# Tuning a minibinder against an RNA 2',3'-cyclic phosphodiesterase

The starting design is a 64-residue minibinder that lays two helices, a loop and a pair of strands against an RNA 2',3'-cyclic phosphodiesterase from Eubacteriales. Every structure here is computed, and every gain, loss or tie is an estimate rather than a measurement.

Target: MRIFIGVDLPESLKSDIFQLEQKIQEQSNKGNWKPADSFHITLRFLGEIEETEVKSIAEGLRSEIKGFKPFSLNLKGGGTFDAKGEEQSNIRVLWLGVDGDLKALNRLYFQTECVLDALCYPRDHREYTPHITLGQSIKLKGGLNTLAPYFKTLNSSFEVTAVTIFISEVVSGKRSYRPIERIEF

Starting binder: MLERIRPNFTSPEDRKKFERFERFVNFLTEDDFEEEPGELIIEIGGRILRVYERDGRKVVEELR

The binder's first helix runs past the target's C120, E53 and F45. Its acidic second helix faces the target's R2, K34 and R175, and its first strand pairs with the target's backbone at R123 and H125.

Each round makes one or more swaps in the incumbent, the best design so far. Residues belong to the binder unless marked as the target's.

## Round 1: I48K

Problem: I48, on the second strand, packs against the target's H125. What happens with lysine there?

Solution: Predicted binding holds steady, and the incumbent stays. K48 keeps the packing and adds a hydrogen bond to the histidine, with no evident benefit.

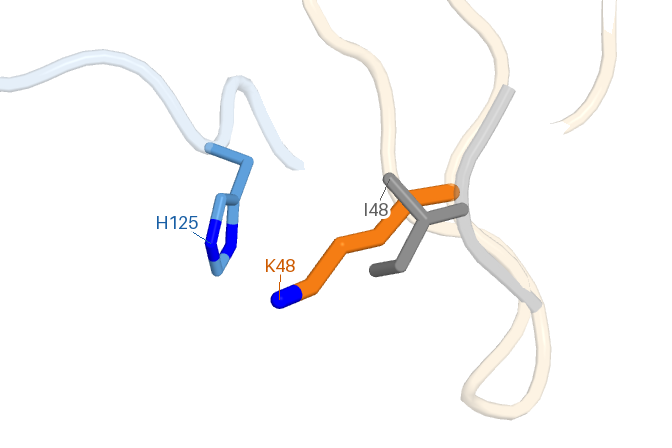
I48K beside target H125, with the old side chain gray, the new one orange and target residues blue. Dashes in these pictures mark polar contacts in a single prediction; the text goes by what most predictions agree on, which may be fewer bonds.

## Round 2: E13T + K17H + G38P

Problem: In the first helix, E13 touches the target's C120, while K17 forms a salt bridge with target D117 and lies against target C120, Y121 and P122. Loop residue G38 only grazes the target. How does replacing all three play out?

Solution: The predicted effect is strongly negative, so the swaps are dropped. H17 loses the salt bridge, T13 hardly reaches the target, and R20 loses its hydrogen bond to target C120. The helix's grip probably loosens, though proline might also strain the loop.

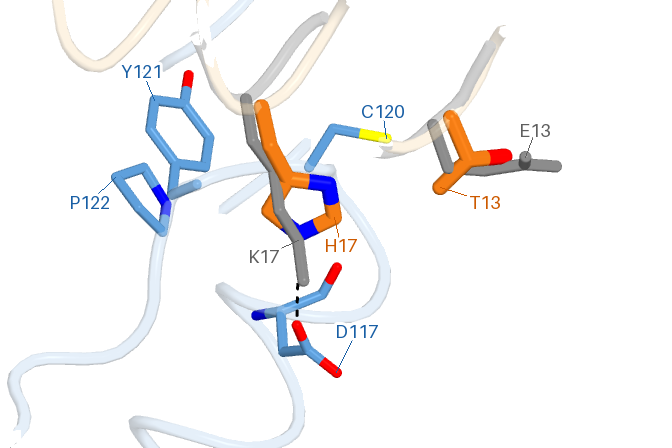
K17H and E13T near target D117, C120, Y121 and P122.

## Round 3: K17H + F27K + I41D

Problem: K17 pairs with target D117. F27 rests on target E48 and bonds through its backbone to target R2, while I41 pairs backbones with target H125 and packs against target H125 and R126. What do these three swaps do?

Solution: Together they are predicted to weaken binding, and none is kept. H17 trades its salt bridge for a hydrogen bond, K27 loses the backbone bond, and D41 keeps the pairing but stops packing on the histidine. Any of these losses could contribute.

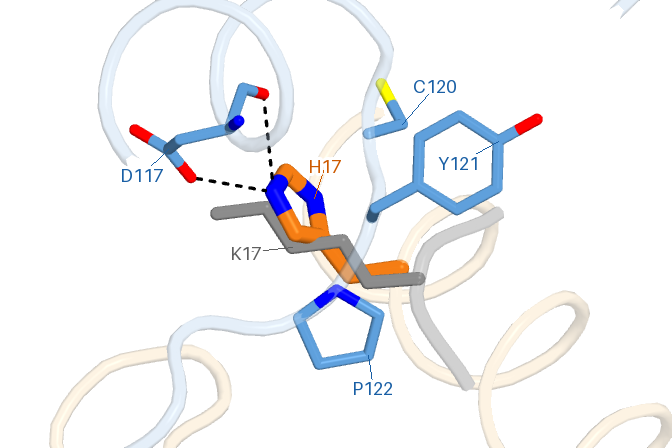
K17H with target D117, C120, Y121 and P122.

## Round 4: D32S

Problem: D32, in the second helix, makes a salt bridge with target R2 and touches target F45. How does serine compare?

Solution: The predicted effect is neutral, leaving the incumbent in place. S32 scarcely reaches the arginine, but neighboring D31 picks up the salt bridge, which may compensate.

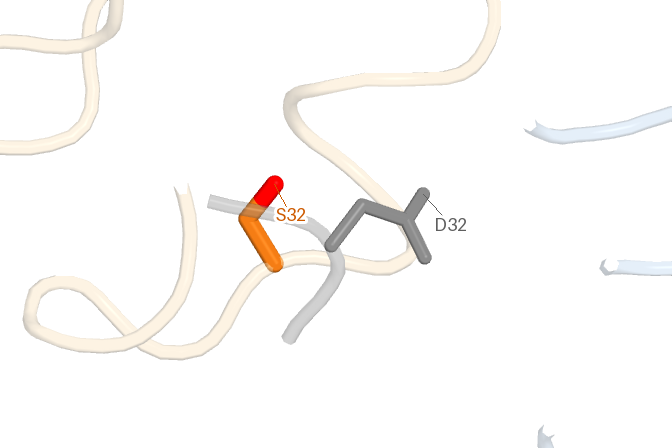
D32S, with the old binder laid onto the new pose and no target residue close enough to draw.

## Round 5: F33L

Problem: F33, also in the second helix, hydrogen-bonds to target R92 through its backbone. Does its ring matter?

Solution: Leucine is predicted to do about as well, and is not adopted. L33 loses the bond while E34's backbone gains one, so the arginine seems content with either partner.

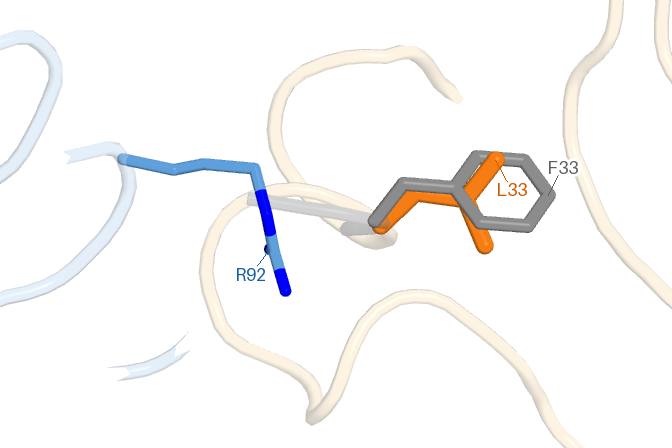
F33L next to target R92.

## Round 6: F27P

Problem: F27, late in the first helix, packs on target E48 and offers its backbone to target R2. What does proline do here?

Solution: The swap is predicted to weaken binding sharply and is discarded. P27 holds neither contact. Proline lacks the amide hydrogen that helical bonding needs, so it may also distort the helix.

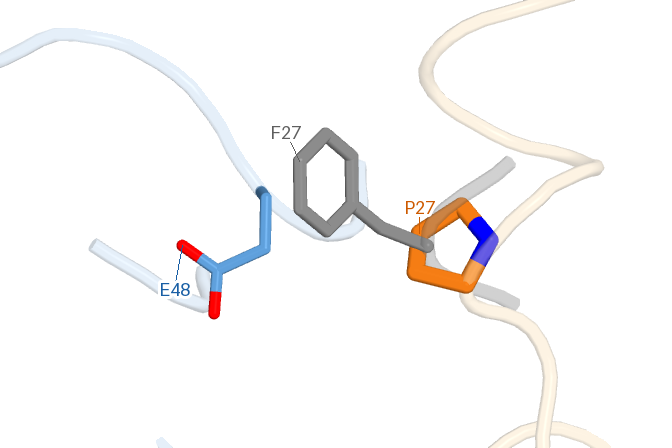
F27P beside target E48.

## Round 7: P37L

Problem: P37, in the loop before the first strand, sits against target F81. How does leucine fare?

Solution: The predicted effect is positive, and P37L enters the incumbent. L37 keeps the packing and gains a backbone hydrogen bond to target R92, although F33 and E39 lose their backbone bonds to the target. Leucine may let the loop settle more comfortably while still giving the aromatic ring a hydrophobic partner.

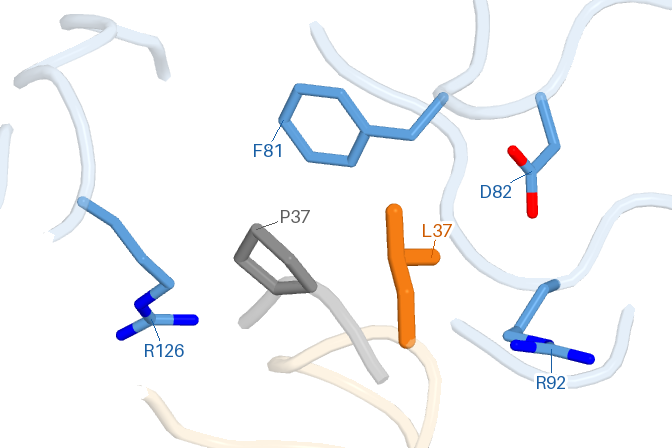
P37L among target F81, D82, R92 and R126.

## Round 8: I44L

Problem: I44, on the first strand, packs against target P122. What changes with its isomer?

Solution: Predicted binding weakens, so isoleucine stays. L44 still touches the proline, but K17 no longer does, and hydrogen bonds from R20 and E43 disappear, despite new backbone bonds to target R126. Isoleucine's branching near the backbone suits strands and may keep these neighbors aligned.

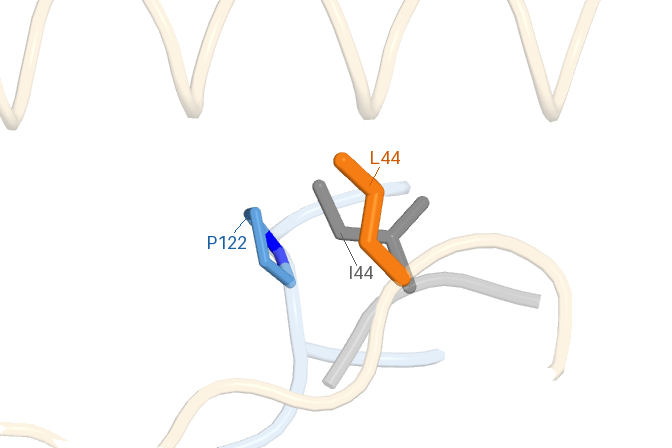
I44L against target P122.

## Round 9: R23K

Problem: R23, in the first helix, forms a salt bridge with target E53, bonds to the backbone of target E48 and packs on target I49. Is lysine equivalent?

Solution: The predicted effect is negative, and arginine remains. K23 gives up all three contacts for a salt bridge with target E50. Arginine's broad guanidinium group can probably span partners that a single amine cannot.

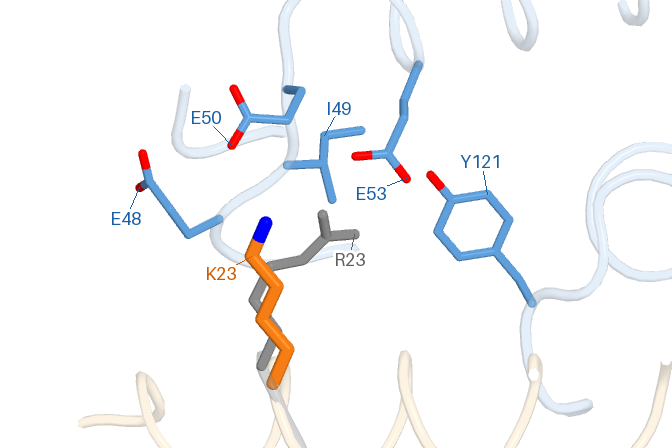
R23K near target E48, I49, E50, E53 and Y121.

## Round 10: K17E + F24Y + E36R

Problem: K17 pairs with target D117, F24 packs on target F45, L46 and G47, and loop residue E36 pairs with target R126. What follows from two charge reversals and an added hydroxyl?

Solution: This set is predicted to weaken binding greatly and is rejected. The modelled pose is too uncertain to read contacts from. Both reversals would put like charges together, a plausible cause, but the three swaps cannot be separated.

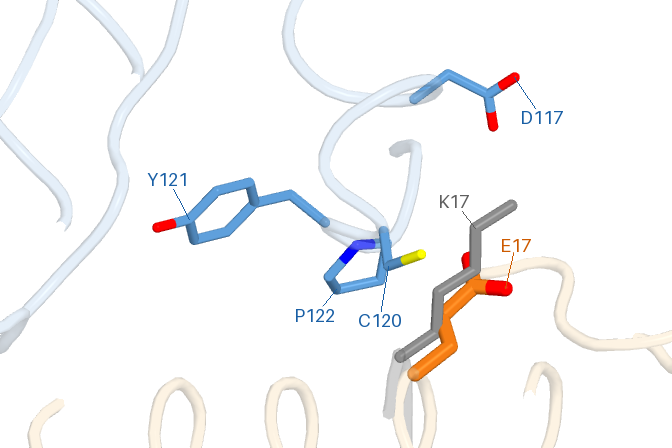
K17E with target D117, C120, Y121 and P122.

## Round 11: I42Y

Problem: I42, on the first strand, touches only target P122. What does tyrosine make of this spot?

Solution: It is predicted to strengthen binding, and the incumbent takes it on. Y42 reaches target R44 and D124 as well as the proline. Elsewhere E34, E35 and E39 gain hydrogen bonds, while K17 and E43 each lose a contact, so the benefit may not come from the ring's reach alone.

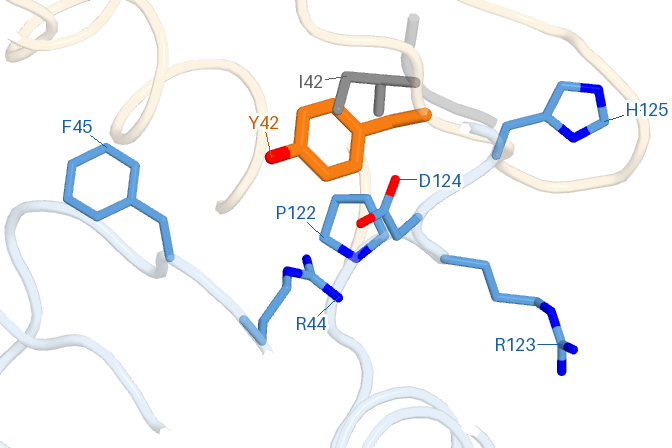
I42Y among target R44, F45, P122, R123, D124 and H125.

## Round 12: D31E

Problem: In the incumbent, D31 of the second helix has no stable contact with the target. Does a longer acid change anything?

Solution: Predicted binding is essentially unchanged, and the swap is set aside. E31 forms a salt bridge with target R175, but E35 and E39 lose hydrogen bonds, perhaps cancelling the gain.

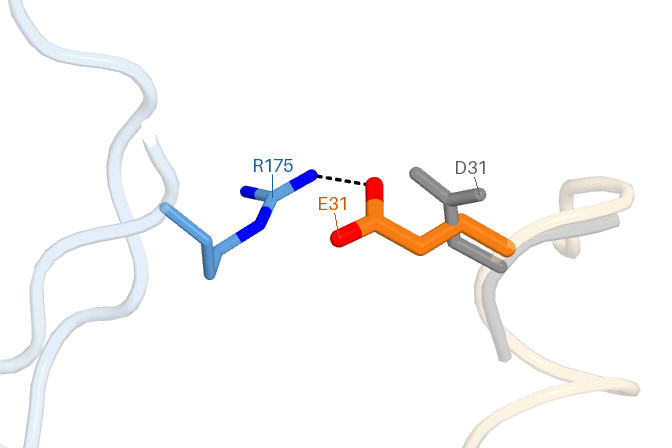
D31E beside target R175.

## Round 13: R20H

Problem: R20, in the first helix, pairs with target E53, bonds to the backbone of target L119 and C120, and packs on target Y121. How does histidine manage there?

Solution: The prediction is a tie, so R20 stays. H20 still hydrogen-bonds to target E53 and C120 and packs on the tyrosine, apparently preserving enough of arginine's role.

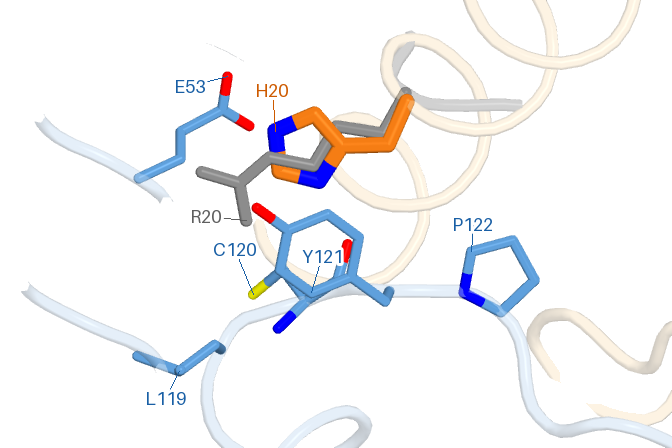
R20H near target E53, L119, C120, Y121 and P122.

## Round 14: R15K + L40F + I48D

Problem: R15, in the first helix, has no lasting target contact. On the strands, L40 brushes target R126 and I48 packs on target H125. What is the combined result?

Solution: The predicted effect is neutral, and the incumbent stands. K15 remains out of contact, F40 packs on target F45 and R126, and D48 adds a hydrogen bond to the histidine. These extra contacts do not explain the tie.

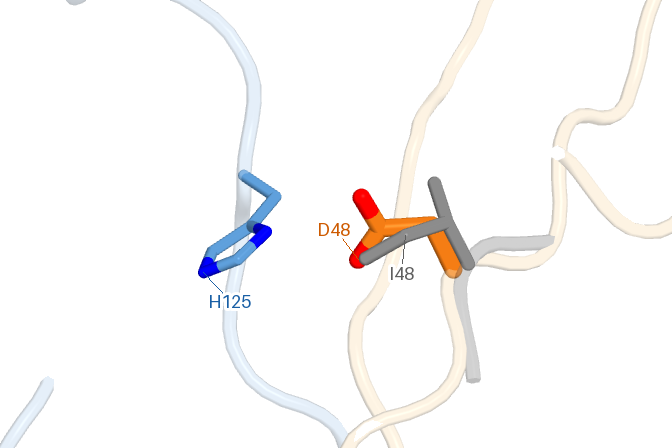
I48D beside target H125.

## Round 15: Y42L

Problem: Y42 lies against target R44, P122 and D124. How does leucine compare?

Solution: Predicted binding hardly moves, and tyrosine is retained. L42 touches only the proline, but K17 and E43 recover the contacts lost in round 11. That may offset the smaller footprint, and it suggests an aromatic ring is optional.

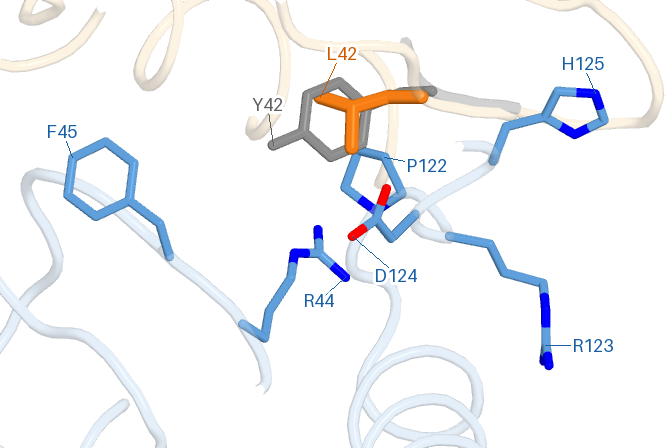
Y42L among target R44, F45, P122, R123, D124 and H125.

## Round 16: E39K

Problem: E39 opens the first strand and bonds to target R126 through its backbone. Does its charge matter?

Solution: Lysine is predicted to weaken binding and is not kept. The backbone bond survives, but E35 loses target K34 and Y177, and Y42 loses target R44. A positive charge near this arginine-rich surface may nudge the segment out of place.

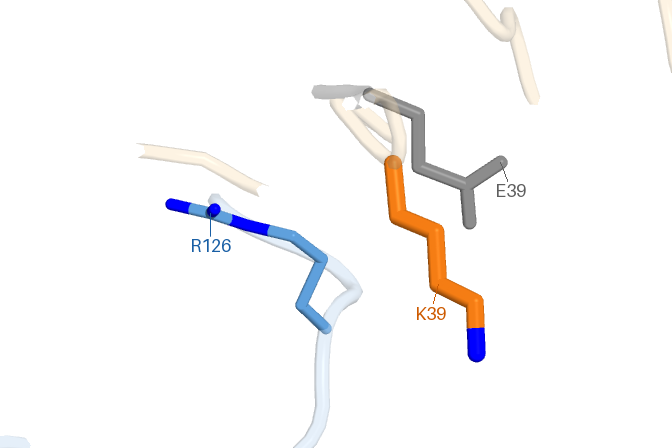
E39K next to target R126.

## Round 17: E3D + D31E + L40F

Problem: Neither E3, near the N-terminus, nor D31 holds a stable target contact, and L40 just grazes target R126. What happens when all three change?

Solution: The predicted effect is positive, and all three join the incumbent. E31 packs and forms a salt bridge with target R175, F40 meets target F45, and D3 stays clear. D31E was neutral alone, as was L40F in other company, so no single swap earns the credit.

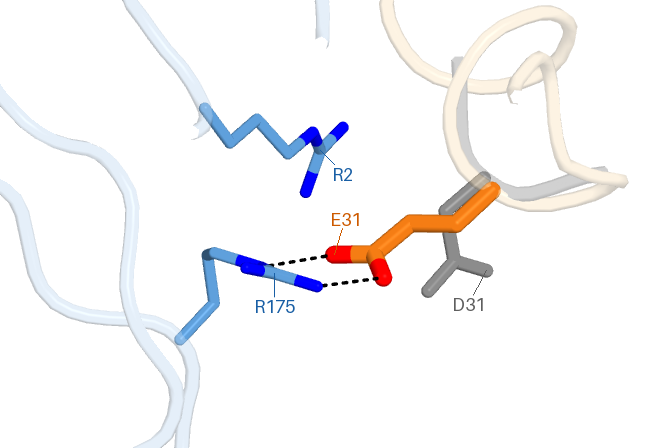
D31E with target R2 and R175.

## Round 18: E34D

Problem: E34, in the second helix, bonds through its backbone to target R92. What does a shorter acid do?

Solution: No real change in binding is predicted, so E34 stays. D34 keeps the same bond, as expected for a backbone contact.

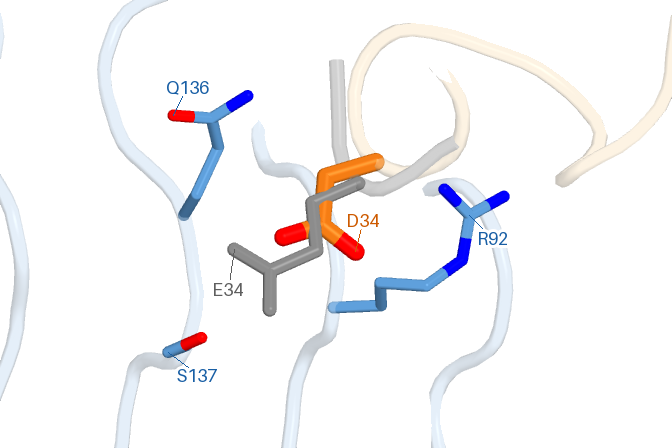
E34D near target R92, Q136 and S137.

## The final design

The best design comes from round 17 and carries E3D + D31E + P37L + L40F + I42Y. It is predicted to bind far better than the start, with a confidently modelled interface.

Final binder: MLDRIRPNFTSPEDRKKFERFERFVNFLTEEDFEEELGEFIYEIGGRILRVYERDGRKVVEELR

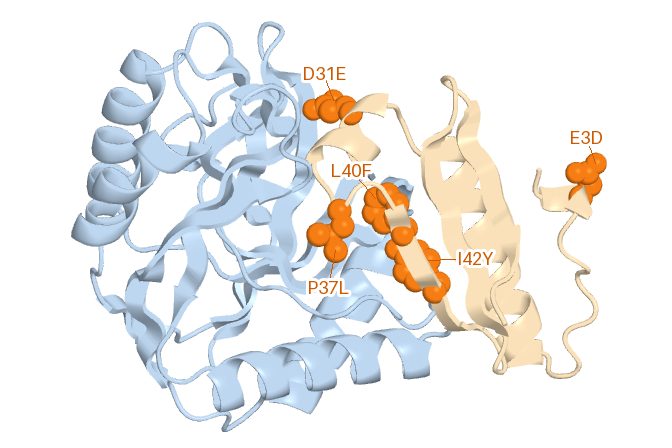
The final complex, with the target pale blue, the binder pale orange and side chains that differ from the start as orange spheres.

## What this target wants

Along the first helix, the predictions favor arginine at 23 for target E53 and a hydrogen-bonding residue at 20, either arginine or histidine. K17, facing target D117, and F24, on target F45, look worth keeping, though both were changed only alongside other swaps.

Across the second helix and loop, the favored design offers acids to the target's arginines: E31 to R175, D32 to R2 and E36 to R126. Individual residues at 32 to 34 tolerate some change. Leucine beats proline at 37, against target F81.

On the first strand, the predictions favor backbone pairing at 41 and 43, supported by hydrophobic packing: phenylalanine at 40 as part of a combination, tyrosine or leucine at 42, and isoleucine at 44. Position 48 appears permissive.

They disfavor proline at 27, lysine at 23 or 39, leucine at 44, and probably charge reversals across salt bridges. An added contact does not guarantee better predicted binding, since neighboring contacts often shift with it.